# Editing a nanobody against a DUF2635 protein

The target is a DUF2635 domain-containing protein from Jeongeupia, and the sequence shown may be a single domain of it. The site in question combines loops with a helical stretch. The binder is a 120-residue nanobody, with recognition loops CDR1, CDR2 and CDR3.

Target sequence: MNKTTTKPAARGNRILVRPKPGRRVLDPETGQALPPDGAWVAARHQGHWLRRYRAGSVDFPVPAEPVTDTTKEDAA

Starting nanobody: QVQLQESGGGLVQAGGSLRLSCAASGSFSSIDRSGWYRQAPGKQRELVAAIDSDGITLYANSVKGRFTISRDNAANTVYLQMNSLKPEDTAVYYCNVLIEDYDGDDYIYWGQGTQVTVSS

Predicted structure:
């Protein structure tokens, strides 16, 4: 079961966004549909994605934890 | 249903200016992205400029500094101000809008296209 957050995960100039099941959600940067598992999209559109989150069209999944972090792995 | 009304194309001398308009009307919740694409004979359709609902813009490198995209959210209209036009800007220009319906699903609509011809 995927956990989600109220703020999107960020990696460089990208944020992780996922469409809710059965939603047709297009990326304003590319015009292409988001895959069902989500995508790392341009962070410059974060305002757009926060509005879509508040509207219930997307969620912000927690990405898989990197195994290369120190032994202080904190979250599952 | 969504309808797009394009205007502003035509014939212009090199160095001149044109302003394209595209007004959206019909049944929809919001416009997420508006933009302009162009297609010259024998070439693939290419993005010229886009603007999202927050005003974040994207431009093709070939038009940066010469073209300006803007939108009027109250009028559901997007504009492309084209300055310092060159013969290589000659193309059919298509308005493209990404629209959210009342169920929260996104759809792309295309205008019919407007010819821009820049003579030297």

Every structure and every effect on binding described here is computed, and none is measured. Numbering runs sequentially along each chain, with no antibody scheme, and residues belong to the binder unless marked as the target's. Each trial is compared with the parent, the best design so far. The first parent is the starting nanobody, which has no reliably modelled position on the target.

## Trial 1: p.Asp32Gly + p.Gly104Phe

Does p.Asp32Gly + p.Gly104Phe help or harm binding?

Prediction: Neither, really. CDR1 loses an acid and CDR3 gains an aromatic ring, but the placement remains uncertain, leaving no contacts to interpret. The parent stays.

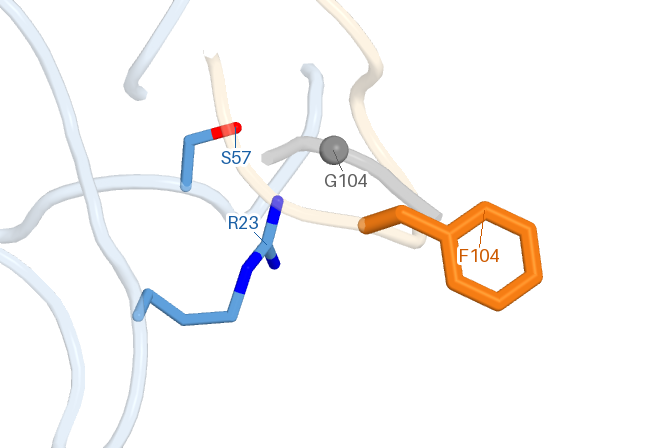
The p.Gly104Phe edit with target Arg23 and Ser57, showing the old side chain in gray, the new in orange and target residues in blue. Each close-up shows one of several predicted models, with close polar atoms joined by dashes; the text goes by what most predictions agree on, which may be fewer bonds.

## Trial 2: p.Asp54Gln + p.Ile56Val

Is p.Asp54Gln + p.Ile56Val at least as good as the parent?

Prediction: No, it falls short. CDR2 gives up a negative charge and a little hydrophobic bulk. Neither design docks convincingly, so contacts cannot explain the decline, and the pair is dropped.

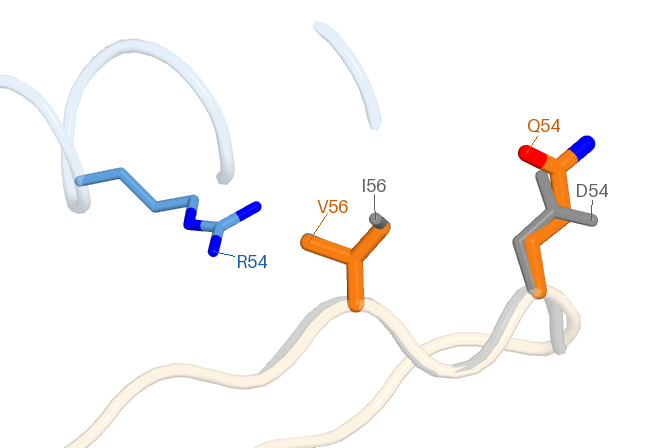
The p.Asp54Gln + p.Ile56Val edits with target Arg54, the old binder laid onto the new pose.

## Trial 3: p.Asp52Glu

Could p.Asp52Glu weaken the interaction?

Prediction: Unlikely; it should strengthen it. A credible complex now appears. Glu52, in CDR2, forms a salt bridge with target Arg51, and both hydrogen-bonds to and rests against target His48. The extra methylene may let the carboxylate reach this helix. This becomes the parent.

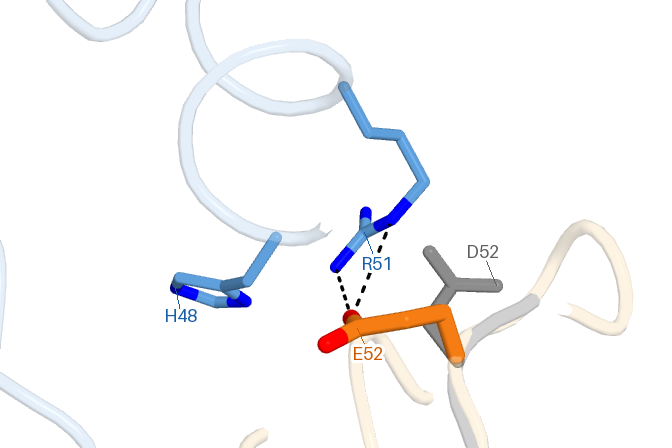
The p.Asp52Glu edit with target His48 and Arg51, the old binder laid onto the new pose.

## Trial 4: p.Arg33Tyr + p.Leu58Tyr

Does p.Arg33Tyr + p.Leu58Tyr help or harm?

Prediction: It harms, greatly. In the parent, Arg33 of CDR1 lies against target Pro28 and hydrogen-bonds to target His45, while Leu58 of CDR2 touches target Arg44 and His45. The variant has no dependable placement. Rigid rings may fit poorly here, though either edit could be responsible. Neither is kept.

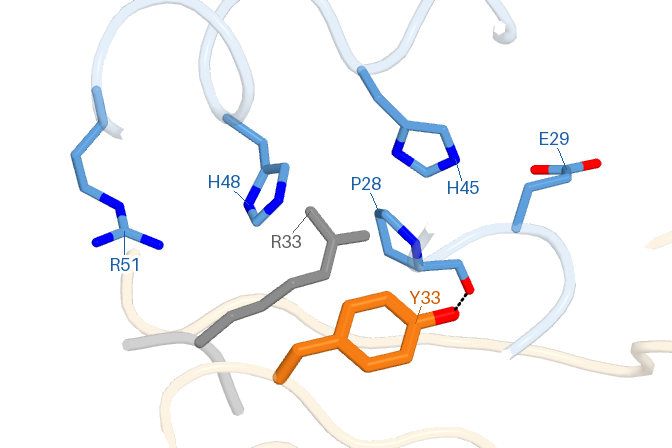
The p.Arg33Tyr edit with target Pro28, Glu29, His45, His48 and Arg51.

## Trial 5: p.Ser53Asp

Does p.Ser53Asp at least match the parent?

Prediction: No, it does worse. Ser53, in CDR2, only grazes target Arg51. An aspartate might seem a natural partner for that arginine, yet the docking becomes uncertain. A third acid between Glu52 and Asp54 may concentrate too much charge. Serine stays.

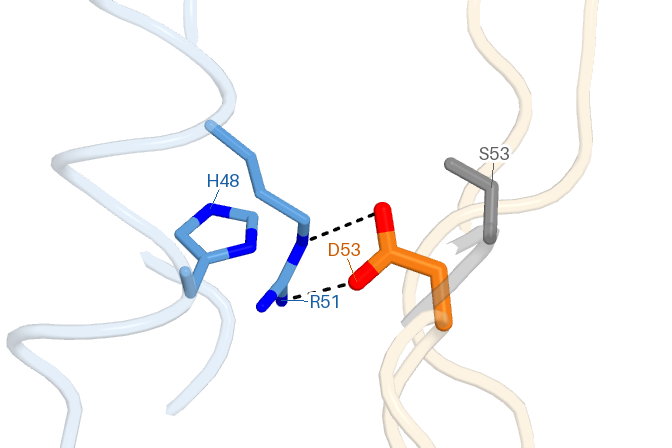
The p.Ser53Asp edit with target His48 and Arg51.

## Trial 6: p.Asp106Gly

Could p.Asp106Gly loosen the complex?

Prediction: Yes, it likely weakens it severely. Asp106, in CDR3, lies along target Arg24, Val25 and Leu26. It pairs backbone to backbone with target Arg24, hydrogen-bonds to the backbone of target Leu26 and forms a salt bridge with target Arg52. With glycine, no reliable complex remains, probably because this carboxylate ties the target's loop and helix to the binder. Aspartate stays.

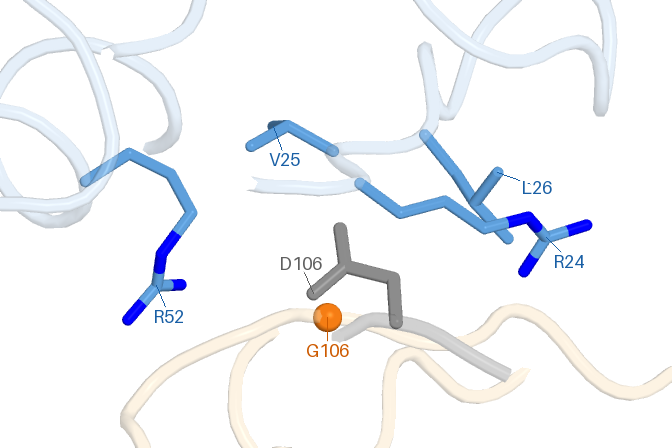
The p.Asp106Gly edit with target Arg24, Val25, Leu26 and Arg52.

## Trial 7: p.Leu58Asn

Is p.Leu58Asn a help or a harm?

Prediction: A harm. Leu58 rests against target Arg44 and His45, and with asparagine the placement becomes doubtful. Leucine's nonpolar shape may suit this spot better than a polar amide does. The edit is dropped.

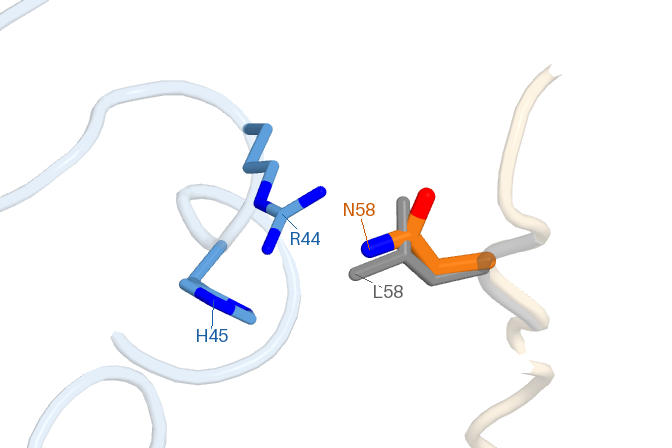
The p.Leu58Asn edit with target Arg44 and His45, the variant laid onto the earlier design's pose.

## Trial 8: p.Ser29Arg + p.Asp32Val

Does p.Ser29Arg + p.Asp32Val clear the bar set by the parent?

Prediction: Yes, and surpasses it. In CDR1, Ser29 has no steady partner, and Arg29 merely brushes target Ala55. Asp32 forms salt bridges with target Arg51 and Arg52 and a backbone hydrogen bond to the former; Val32 instead nestles against the rings of target Pro28 and His48.

The binder also shifts. Glu52 stops leaning on target His48 and gains a salt bridge to target Arg44, plus packing and a hydrogen bond with target His45. Arg33 loses its hydrogen bond to target His45, and Tyr37 its bond to the backbone of target Pro28. Nonpolar packing may outweigh the lost charge pairs, but neither edit alone can take the credit. Both carry forward.

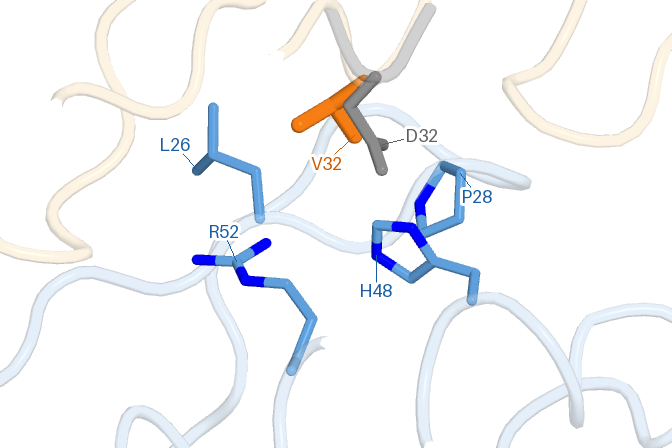
The p.Asp32Val edit with target Leu26, Pro28, His48 and Arg52, the old binder laid onto the new pose.

## Trial 9: p.Glu100Pro

Could p.Glu100Pro weaken binding?

Prediction: Yes, and by a lot. Glu100, in CDR3, lies against target Arg52 and forms a salt bridge with it. The proline variant finds no settled position. Besides removing that side chain, proline restricts the backbone and may distort the loop. The parent stands.

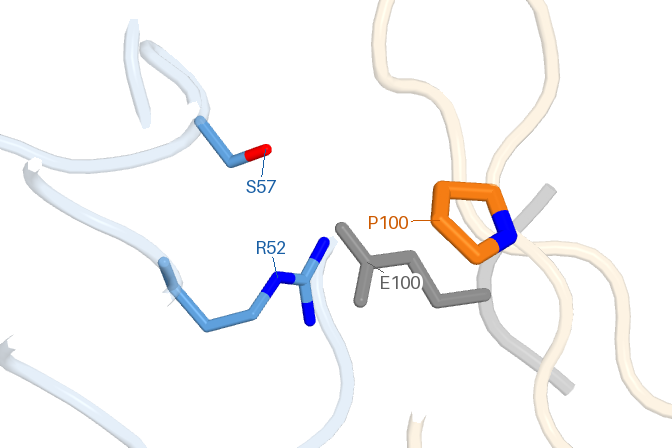
The p.Glu100Pro edit with target Arg52 and Ser57.

## Trial 10: p.Leu98Pro + p.Asp106Ile

Does p.Leu98Pro + p.Asp106Ile help or harm?

Prediction: It harms, badly. Leu98, in CDR3, covers target Leu26 and Gly31, while Asp106 holds the target's loop and Arg52. No trustworthy complex survives. Isoleucine cannot replace a carboxylate's polar bonds, and proline may bend CDR3, though their shares are unknown. Both are discarded.

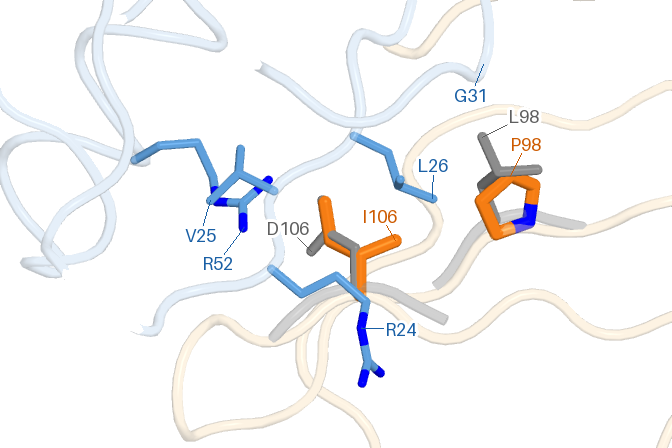
The p.Leu98Pro + p.Asp106Ile edits with target Arg24, Val25, Leu26, Gly31 and Arg52, the variant laid onto the earlier design's pose.

## Trial 11: p.Asp105Gly + p.Asp106Glu

Is p.Asp105Gly + p.Asp106Glu as good as the parent?

Prediction: No, it falls far short. Asp105, in CDR3, packs and forms a salt bridge with target Arg23, and hydrogen-bonds to the backbone of target Arg24. Removing that acid while lengthening its neighbour leaves the docking unresolved, perhaps because adjacent grips on the target's loop are disturbed together. Both aspartates stay.

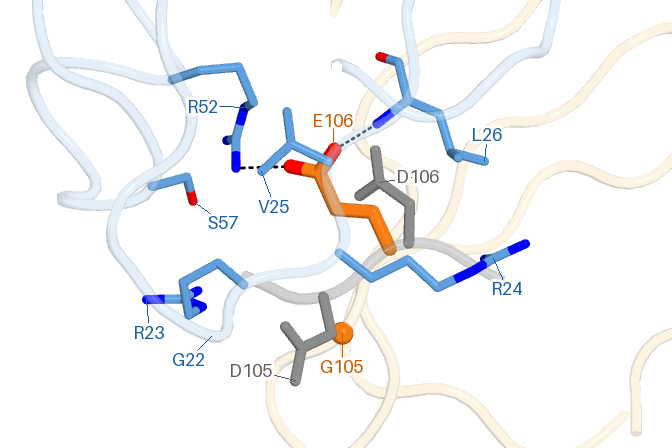
The p.Asp105Gly + p.Asp106Glu edits with target Arg23, Arg24, Val25, Leu26 and Arg52.

## Trial 12: p.Asp103Lys

Could p.Asp103Lys weaken the interaction?

Prediction: Unlikely; it should strengthen it. Position 103, in CDR3, makes a backbone hydrogen bond to target Arg23 both before and after the charge reversal. Asp105 gains packing against target Arg24, and Ile108 takes over from Leu98 at target Gly31. The local contact does not explain the gain; lysine may ease repulsion within this acidic loop. This is the new parent.

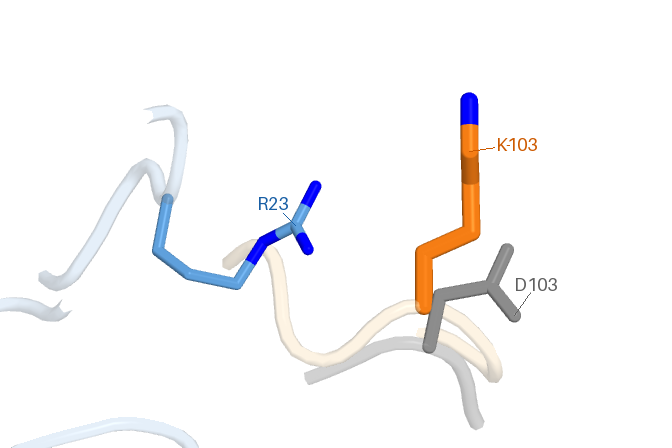
The p.Asp103Lys edit with target Arg23.

## Trial 13: p.Glu52Thr

Does p.Glu52Thr help or harm?

Prediction: It helps. Glu52 gives up its salt bridge to target Arg44 and its hold on target His45, and Thr52 only skims target Pro28 and His45. However, Asp54 gains a hydrogen bond to the backbone of target His48, and Ile56 settles against target His45. In the shifted pose, a compact, neutral residue may let its neighbours fit better. Threonine carries forward.

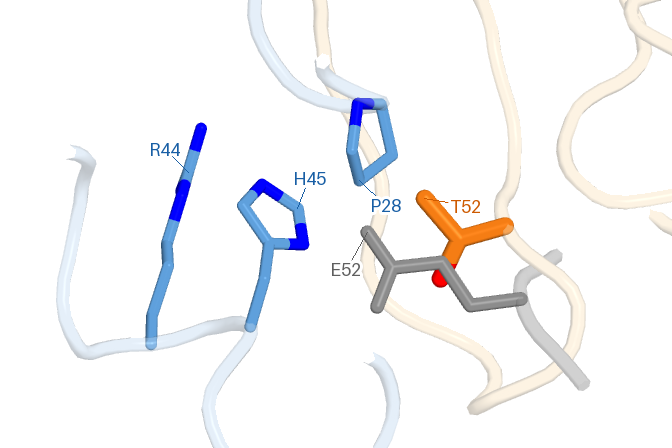
The p.Glu52Thr edit with target Pro28, Arg44 and His45.

## Trial 14: p.Thr52Arg + p.Ile56Tyr

Does p.Thr52Arg + p.Ile56Tyr hold its own against the parent?

Prediction: No, it is far worse. The binder's new Arg52 reaches target Pro28, His45 and His48, hydrogen-bonding to His45. Tyr56 keeps isoleucine's contact with target His45 but not with target Arg44. Meanwhile Val32 leaves target His48, and Arg33 loses its hydrogen bond to the backbone of target Glu29. The combined bulk may push CDR1 out of place. Neither edit is kept.

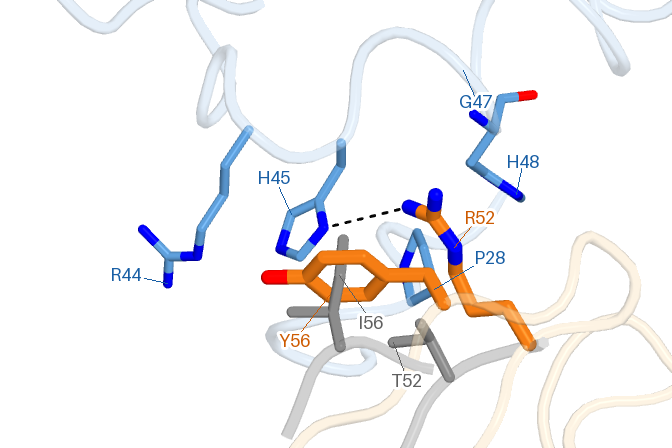
The p.Thr52Arg + p.Ile56Tyr edits with target Pro28, Arg44, His45 and His48.

## Trial 15: p.Leu98Ile + p.Asp106Arg

Might p.Leu98Ile + p.Asp106Arg weaken binding?

Prediction: Yes, probably drastically. The variant cannot be placed with confidence. Isoleucine reshapes the side chain touching target Leu26, while Arg106 puts a positive charge where aspartate pairs with target Arg52. Repulsion is a plausible cause, though this pair does not isolate it. The parent stays.

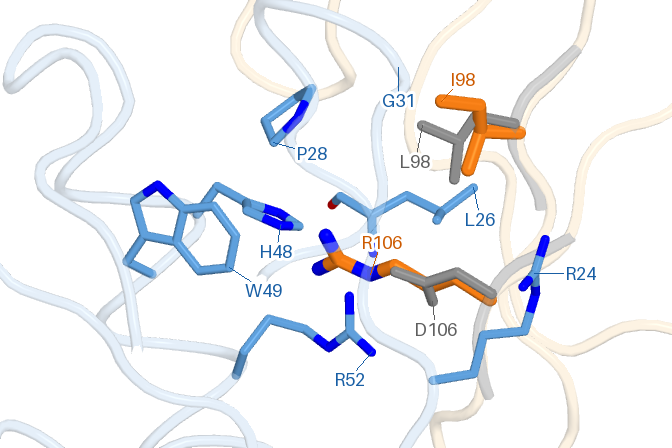
The p.Leu98Ile + p.Asp106Arg edits with target Arg24, Leu26, Pro28 and Arg52, the variant laid onto the earlier design's pose.

## Trial 16: p.Glu100Tyr

Is p.Glu100Tyr helpful or harmful?

Prediction: Neither, really. Tyr100 still lies against target Arg52, but the salt bridge goes, as does Gly104's backbone hydrogen bond to that arginine. An aromatic ring against a guanidinium group may compensate. The charge therefore seems dispensable, suggesting that proline's trouble here is lost packing or backbone strain. Glutamate stays.

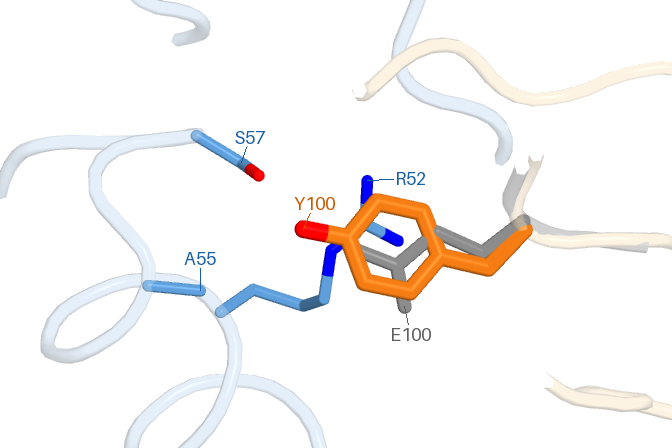
The p.Glu100Tyr edit with target Arg52, Ala55 and Ser57.

## Trial 17: p.Asp106Glu

Does p.Asp106Glu, on its own, match the parent?

Prediction: No, it falls short. Glu106 keeps the hydrogen bonds to target Arg24 and Leu26 and the salt bridge to target Arg52, but its packing moves from target Val25 to Arg52. Although Leu58 gains contact with target Glu29, Val32 loses target His48, Arg33 its bond to target Glu29, and Glu100 its packing on target Arg52. The extra length seems to nudge the wider interface out of register. Aspartate is retained.

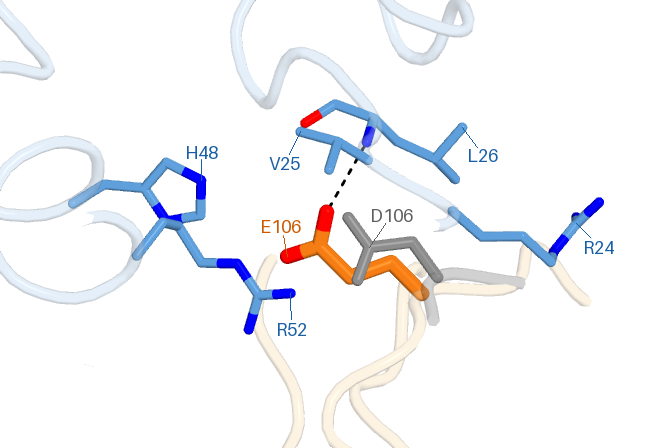
The p.Asp106Glu edit with target Arg24, Val25, Leu26, His48 and Arg52.

## Trial 18: p.Leu58His + p.Asp105Ser

Could p.Leu58His + p.Asp105Ser weaken the interaction?

Prediction: Yes, it likely weakens it greatly. Leu58 lightly touches target Pro28, Glu29 and Arg44, whereas His58 has no lasting partner. Ser105 preserves the packing and hydrogen bond with target Arg24 but loses the salt bridge to target Arg23. That charge pair may matter, yet other replacements of Leu58 also fare poorly, so the blame cannot be divided. Both edits are dropped.

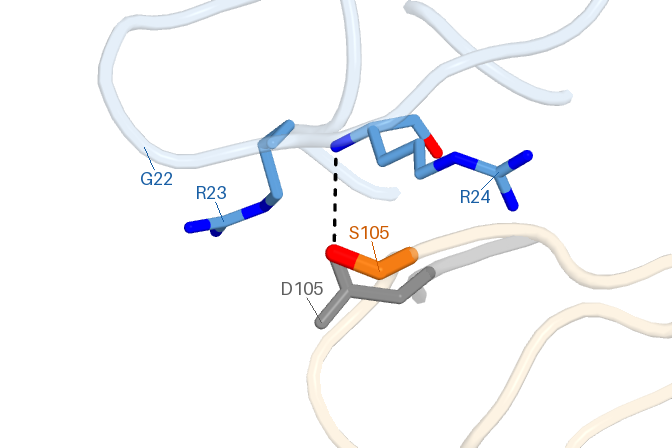
The p.Asp105Ser edit with target Gly22, Arg23 and Arg24.

## The resulting design

The best design comes from trial 13 and differs from the start by p.Ser29Arg + p.Asp32Val + p.Asp52Thr + p.Asp103Lys. It is predicted to bind far better than the start, with a confidently modelled interface.

Final nanobody: QVQLQESGGGLVQAGGSLRLSCAASGSFRSIVRSGWYRQAPGKQRELVAAITSDGITLYANSVKGRFTISRDNAANTVYLQMNSLKPEDTAVYYCNVLIEDYKGDDYIYWGQGTQVTVSS

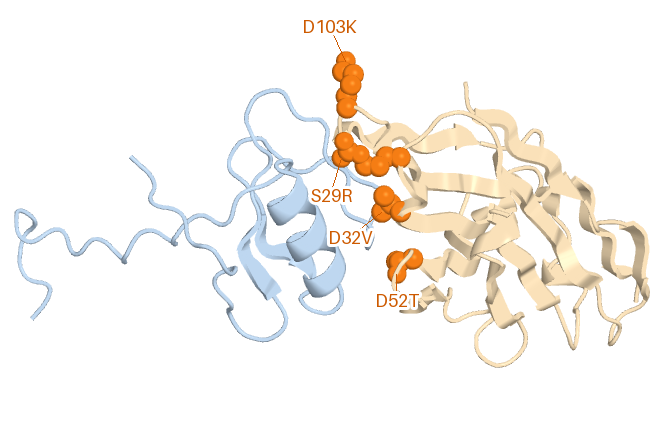
The whole final complex, with the target pale blue, the binder pale orange and side chains that differ from the start as orange spheres.

## What this target wants from a binder

The predictions favor a CDR3 that lies along the target's Arg23 to Leu26 loop and presents well-placed acids. Asp106 has the strongest support: it links that loop to target Arg52, and even glutamate does worse. Asp105 pairs with target Arg23, though it is never edited alone. Position 100 accepts glutamate or tyrosine against target Arg52, and position 103, which bonds through its backbone, does better as lysine than as aspartate. Leu98 and Ile108 supply nonpolar cover for target Leu26, while Tyr107 rests on target Arg24.

In CDR1, the favored design sets Val32, introduced together with Arg29, against target His48, and Arg33 hydrogen-bonds to the backbone of target Pro28 and Glu29. In CDR2, it has a compact Thr52, with Ser53 and Asp54 engaging target Arg51, Ile56 against target Arg44 and His45, and leucine retained at 58.

The predictions argue against replacing Asp106, putting proline at 100, or enlarging positions 52 and 56 together. They also caution against adding or keeping an acid merely because a target arginine is near: Asp53 does worse, and some improved designs give up salt bridges as neighbouring residues find a new fit.